User: The target is UPF0291 protein lp_2062 from Lactiplantibacillus plantarum: MISKELLARINELAHKAKAEGLTELEEAERQELRQKYLKEFRAGFRQQVEMLQVYDKDGKEVTPEKVRQVQRDRGLRDD

The starting antibody Fv, numbered sequentially along each of its heavy (HC) and light (LC) chains, is: VH: QITLKESGPTLVKPTQTLTLTCTFSGFPFNTGDEVMSWIRQPPGKALEWLALIFSDDLKANNPSLKSRLTVTKDTSKNQVVLTMTNMDPVDTATYYCARYDFLTLKSYWGQGTLVTVSS VL: DIQMTQSPSSLSTSVGDRVTITCRASQGVYNILAWYQQKPGKAPKLLIYEATSLESGVASRFSGSGSGTDFTFTISSLQPEDVATYFCQQLLILPWTFGQGTKLEIK

In silico complex, binder last:
Amino acid sequence: MISKELLARINELAHKAKAEGLTELEEAERQELRQKYLKEFRAGFRQQVEMLQVYDKDGKEVTPEKVRQVQRDRGLRDD
Amino acid sequence: QITLKESGPTLVKPTQTLTLTCTFSGFPFNTGDEVMSWIRQPPGKALEWLALIFSDDLKANNPSLKSRLTVTKDTSKNQVVLTMTNMDPVDTATYYCARYDFLTLKSYWGQGTLVTVSS
Amino acid sequence: DIQMTQSPSSLSTSVGDRVTITCRASQGVYNILAWYQQKPGKAPKLLIYEATSLESGVASRFSGSGSGTDFTFTISSLQPEDVATYFCQQLLILPWTFGQGTKLEIK
């Protein structure tokens, strides 16, 4: 789950940018926070087993059997 | 200038496999800071997100479509490809390619292509 | 999944009127919400991102407010070219989900 504190600060900087603009330091902070948001988004959806598909370097699906079984039990795959 | 354009068949028969291509330009799809995504809209209905892909091949499909969806990319051609199996008349929709940029939090959309599934 | 519920589903009002459309998320989405305008036969056009930020080139009569679960989209003074369907979208958690849309017409 993406941190509440991270999202709150991103929102605060977005409002300030709209109202008065950001300093160079605040712009750098905004970019760092958006990068952290991206990392947390990627980590978060990997925890959503419904959508997880794992591939090896040759492009073959190697999604763990436990994950595939949960997906089958929820009606999300037939194989 | 960022552009996205969907291409592929406009008519498919039930049970056939649909393949749609999104050709894009105006941005490097190689940083991991954005996704290419597919969204559809049945006539008169809400938009439905289908799938996304990052430049490093991390992928996700909408679970409501089970394993019917495959999304791939060909960076040498600036293309993202959606394959959707076992088409049914309820899959009739306008299909959109879209880019979402995690650093700007903005989305960019192609013009869409109508796909009709009919015998 | 996070369901997005828009209200109203349609609205008919006069040029110059203030228009308010609401979007409610079934779970908190913080400020990770967008508003789109869609005219018949066209792709959605981004108007508002991060719940409140106006996209470049979008008229200042459009605005967004809210965070968490309750969001409001406002047109301060309706113009004839604003006839369209408006959608919200949450982008916090996959699957990304859209409101069902609000069809805006002029009387």

Every structure and binding outcome here is computed rather than measured.

How do LC Tyr30Trp and Asn31Ser alter the way the binder recognises the target?

Model: Predicted recognition improves greatly. The starting antibody has no reliable placement, whereas here LC Trp30 rests against target Leu7, Ala8 and Asn11, and LC Ser31 hydrogen-bonds to that asparagine. A broad ring beside a small hydroxyl plausibly suits this helix, though neither can take sole credit. This mutant becomes the parent.

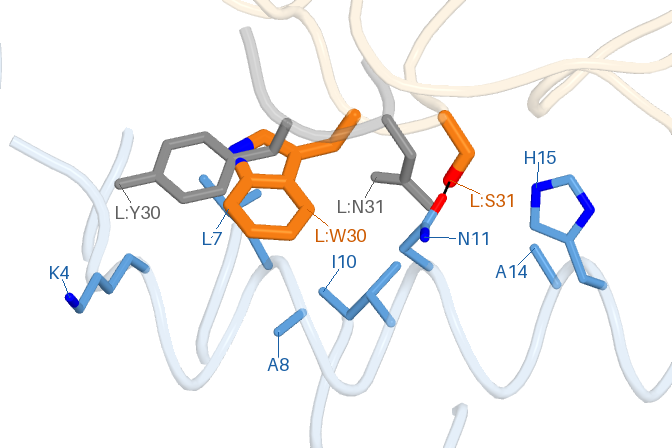
LC Tyr30Trp and Asn31Ser near target Leu7, Ala8 and Asn11, with old side chains gray, new ones orange and target residues blue. Dashes in these pictures mark polar contacts in a single prediction; only those that persist from model to model count as bonds in the text.

User: Consider HC Asp56Trp. Does it raise, lower, or preserve binding?

Model: It sharply lowers predicted binding. HC Asp56 forms a salt bridge with target Arg42; with tryptophan, the antibody has no dependable pose. Lost charge, added bulk or both may be responsible.

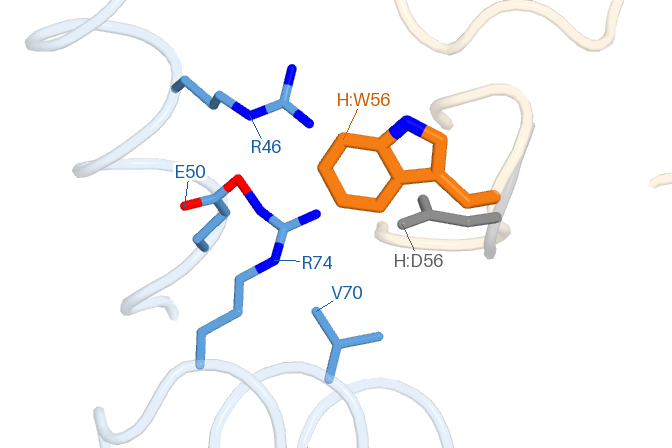
HC Asp56Trp, with the parent overlaid on the new pose, near target Arg46, Glu50 and Arg74.

User: Would LC Trp30Tyr with Thr52Ile be considered affinity-maturing?

Model: No, modelled affinity erodes slightly. LC Tyr30 keeps target Leu7 and Ala8 but trades Asn11 for Lys4. LC Ile52 covers target Ala14, Hi​s15 and Lys18, but lacks threonine's backbone hydrogen bond to Lys18. Either exchange could explain the dip.

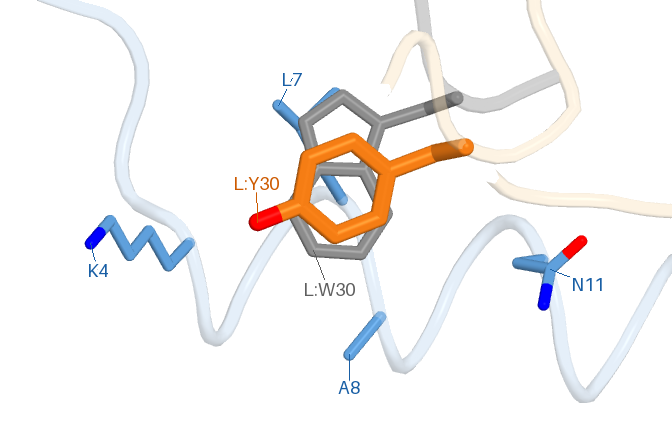
LC Trp30Tyr beside target Lys4, Leu7, Ala8 and Asn11.

User: Is this binder improved by HC Leu105Met?

Model: It appears so in the predictions. Leucine touches target Arg34, while methionine also reaches Tyr37, probably because its longer, flexible chain can settle against the ring. HC Met105 is carried forward.

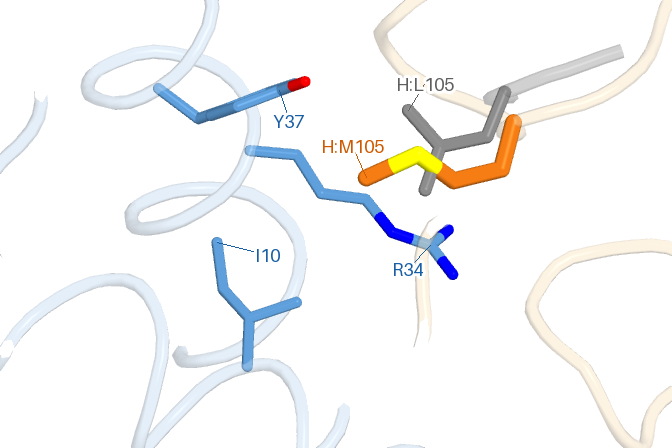
HC Leu105Met beside target Ile10, Arg34 and Tyr37.

User: How do LC Trp30Tyr and Thr52Val alter recognition?

Model: Predicted recognition improves slightly. LC Val52 extends threonine's contact with target Lys18 to Ala14 and His15. LC Tyr30 holds target Leu7 and Ala8 but releases Asn11, which also loses its hydrogen bond to LC Ser31. Valine's compact nonpolar packing may outweigh the losses. Both substitutions enter the parent.

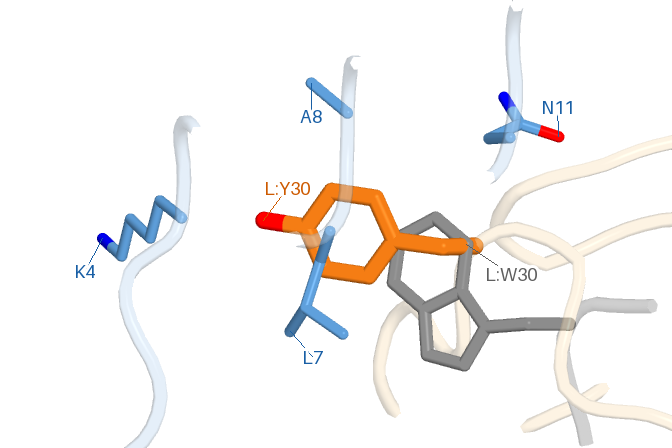
LC Trp30Tyr near target Lys4, Leu7, Ala8 and Asn11.

User: Consider LC Ser31Asn with Val52Thr. Do they raise, lower, or preserve binding?

Model: They greatly lower computed binding. LC Asn31 still meets target Asn11, but LC Thr52 retains only Lys18, dropping Ala14 and His15. Replacing a valine methyl with a hydroxyl may loosen that patch, although the larger residue at LC 31 could also matter.

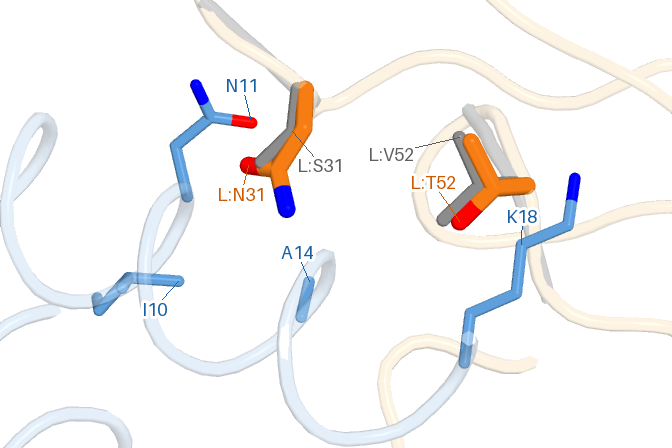
LC Val52Thr and Ser31Asn, with the parent overlaid, near target Asn11, Ala14 and Lys18.

User: Would HC Gly32Ser with LC Val52Gln be considered affinity-maturing?

Model: No, predicted affinity erodes badly. HC 32 only grazes target Leu38 and Arg42 either way. LC Gln52 hydrogen-bonds to target Ala14's backbone instead of packing there, while LC Gly64 and Gly66 lose their backbone bonds to the target. A longer polar side chain may unsettle its neighbours, but its effect is not isolated.

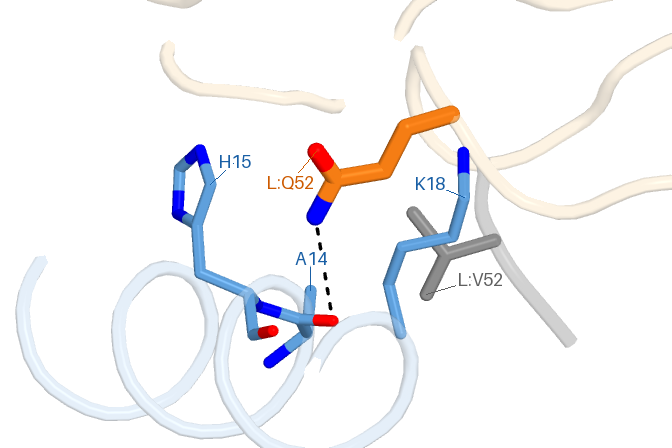
LC Val52Gln beside target Ala14, His15 and Lys18.

User: Is this binder improved by HC Phe102Leu with LC Leu91Tyr?

Model: It appears not; predicted binding hardly changes, so the parent stays. HC Leu102 keeps target Leu38 and Phe41 but leaves Tyr37, and LC 91 loses its backbone bond to that tyrosine. Gains elsewhere, including HC Leu52 against target Phe41, may compensate.

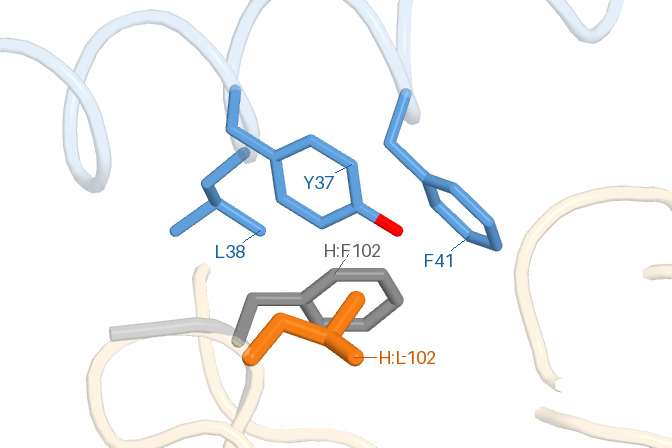
HC Phe102Leu, with the parent overlaid, near target Tyr37, Leu38 and Phe41.

User: How do HC Leu103Val and LC Trp96Phe alter recognition?

Model: Modelled recognition worsens. HC Val103 keeps the backbone bond to target Arg34 but no longer packs against it. LC Phe96 still meets target Phe41, while HC Phe54 loses Leu38 and Phe45. The two smaller side chains may fill the interface less well.

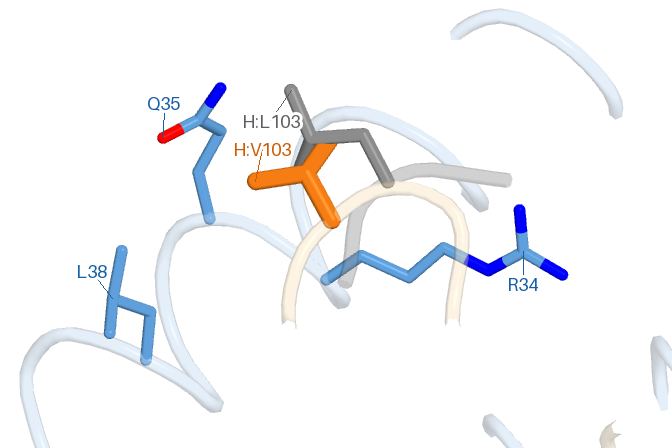
HC Leu103Val beside target Arg34, Gln35 and Leu38.

User: Consider HC Gly32Leu with LC Ile32Met. Do they raise, lower, or preserve binding?

Model: They roughly preserve predicted binding. Glancing contacts become closer ones, with HC Leu32 against target Arg42 and LC Met32 against target Ile10 and Tyr37. The contacts do not explain why this brings no benefit, and neither substitution is kept.

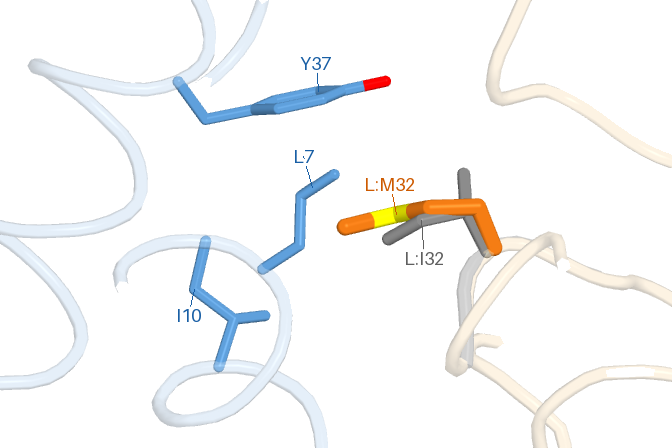
LC Ile32Met, with the parent overlaid, near target Leu7, Ile10 and Tyr37.

User: Would HC Lys59Val with LC Val52Thr be considered affinity-maturing?

Model: No, expected affinity erodes. HC 59 merely brushes target Phe45 before and after. LC Thr52 again gives up target Ala14, and HC Leu52 and Phe54 lose target Phe45. This suggests valine suits LC 52 better than threonine, though another substitution accompanies each comparison.

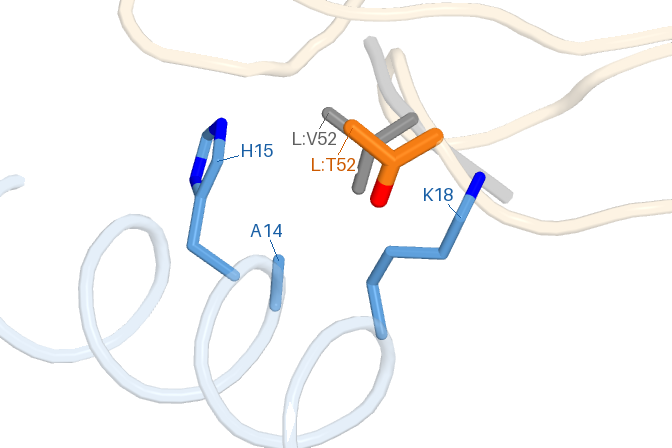
LC Val52Thr beside target Ala14, His15 and Lys18.

User: Is this binder improved by HC Phe54Tyr with LC Ser31Leu?

Model: It appears not; predicted binding worsens, and the antibody sits differently. HC 54 leaves target Leu38, Phe41, Arg42 and Phe45 for Arg46 and Val49, while LC 31 moves from target Asn11 to Tyr37. The parent's arrangement may not accommodate the added hydroxyl, the bulkier leucine, or both.

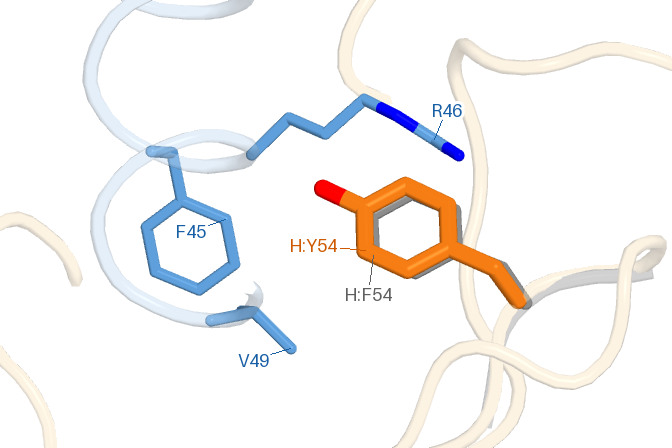
HC Phe54Tyr, with the parent overlaid, near target Phe45, Arg46 and Val49.

User: How do HC Asp33Asn and Ala60Arg alter recognition?

Model: Computed recognition improves slightly. HC Ala60 has no consistent contact, whereas arginine lies against target Phe45 and hydrogen-bonds to its backbone and to Gln48. HC 33 still only skims target Gln35 and Leu38. Arginine's reach may help, but so might removing aspartate's charge. This mutant becomes the parent.

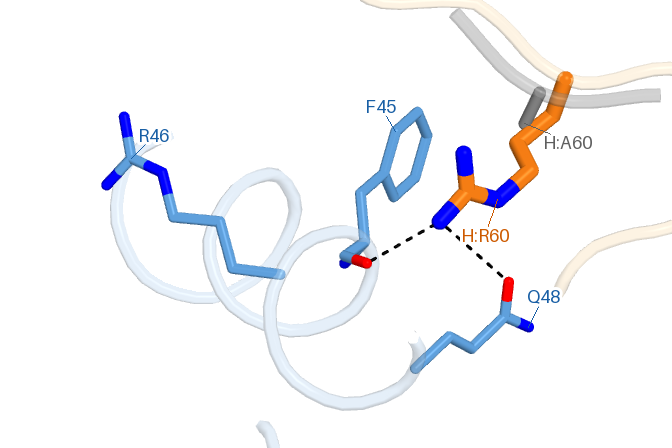
HC Ala60Arg beside target Phe45, Arg46 and Gln48.

User: Consider HC Arg60Ile. Does it raise, lower, or preserve binding?

Model: It roughly preserves predicted binding. Isoleucine keeps the contact with target Phe45 without arginine's hydrogen bonds, and HC Asp56 gains a salt bridge to target Arg46. Those hydrogen bonds therefore seem dispensable or replaceable. The parent retains arginine.

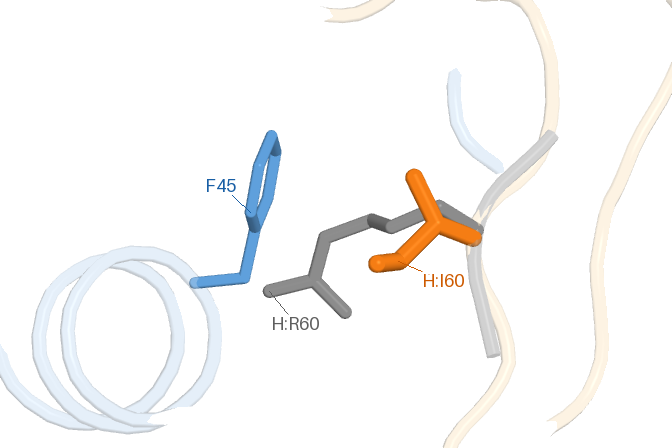
HC Arg60Ile, with the parent overlaid, near target Phe45.

User: Would LC Val52Glu be considered affinity-maturing?

Model: No, modelled affinity erodes. Glutamate hydrogen-bonds to target His15 and touches Lys18 without forming a salt bridge. Valine's contact with target Ala14 disappears, as does LC Gly66's backbone bond to His15. Charge seems a poor exchange for compact nonpolar packing here.

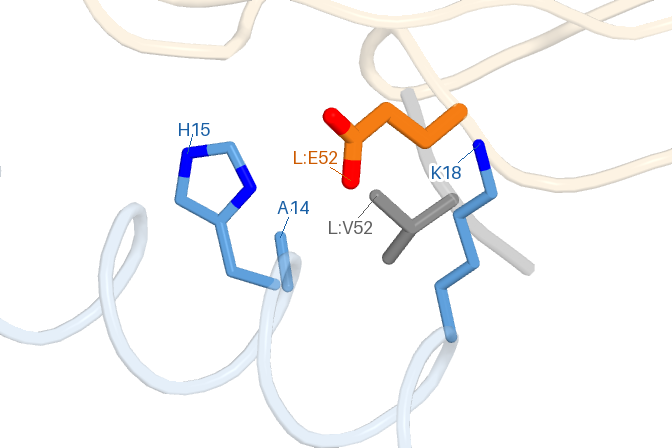
LC Val52Glu beside target Ala14, His15 and Lys18.

User: Which design ranks best overall?

Model: The current parent, which is predicted to bind far better than the start. It carries HC Asp33Asn, Ala60Arg and Leu105Met with LC Asn31Ser and Thr52Val: VH: QITLKESGPTLVKPTQTLTLTCTFSGFPFNTGNEVMSWIRQPPGKALEWLALIFSDDLKRNNPSLKSRLTVTKDTSKNQVVLTMTNMDPVDTATYYCARYDFLTMKSYWGQGTLVTVSS VL: DIQMTQSPSSLSTSVGDRVTITCRASQGVYSILAWYQQKPGKAPKLLIYEAVSLESGVASRFSGSGSGTDFTFTISSLQPEDVATYFCQQLLILPWTFGQGTKLEIK

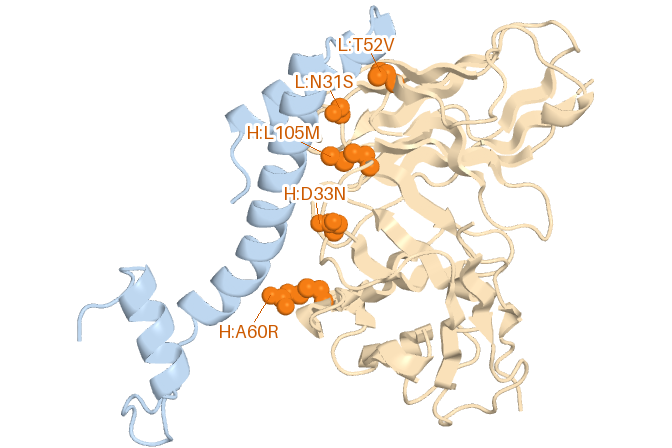
The whole final complex, with the target pale blue, the binder pale orange and side chains that differ from the start as orange spheres.

User: What does this target want from a binder?

Model: The predictions favor hydrophobic cover over target Tyr37, Leu38, Phe41 and Phe45, supplied by HC Phe54, Phe102 and Met105, LC Trp96 and nearby leucines. Acidic partners flank that patch: HC Asp56 for target Arg42, and LC Glu50 for target Arg34. At HC 60, arginine and isoleucine serve about equally.

Along the target helix from Leu7 to Lys18, the favored designs have an aromatic ring at LC 30, a small serine at LC 31 and a compact, nonpolar valine at LC 52.

The predictions disfavor tryptophan at HC 56 and glutamate at LC 52. Less certainly, since the substitutions come in pairs, they also disfavor threonine or glutamine at LC 52, larger residues at LC 31, tyrosine at HC 54, and shrinking HC Leu103 and LC Trp96 together.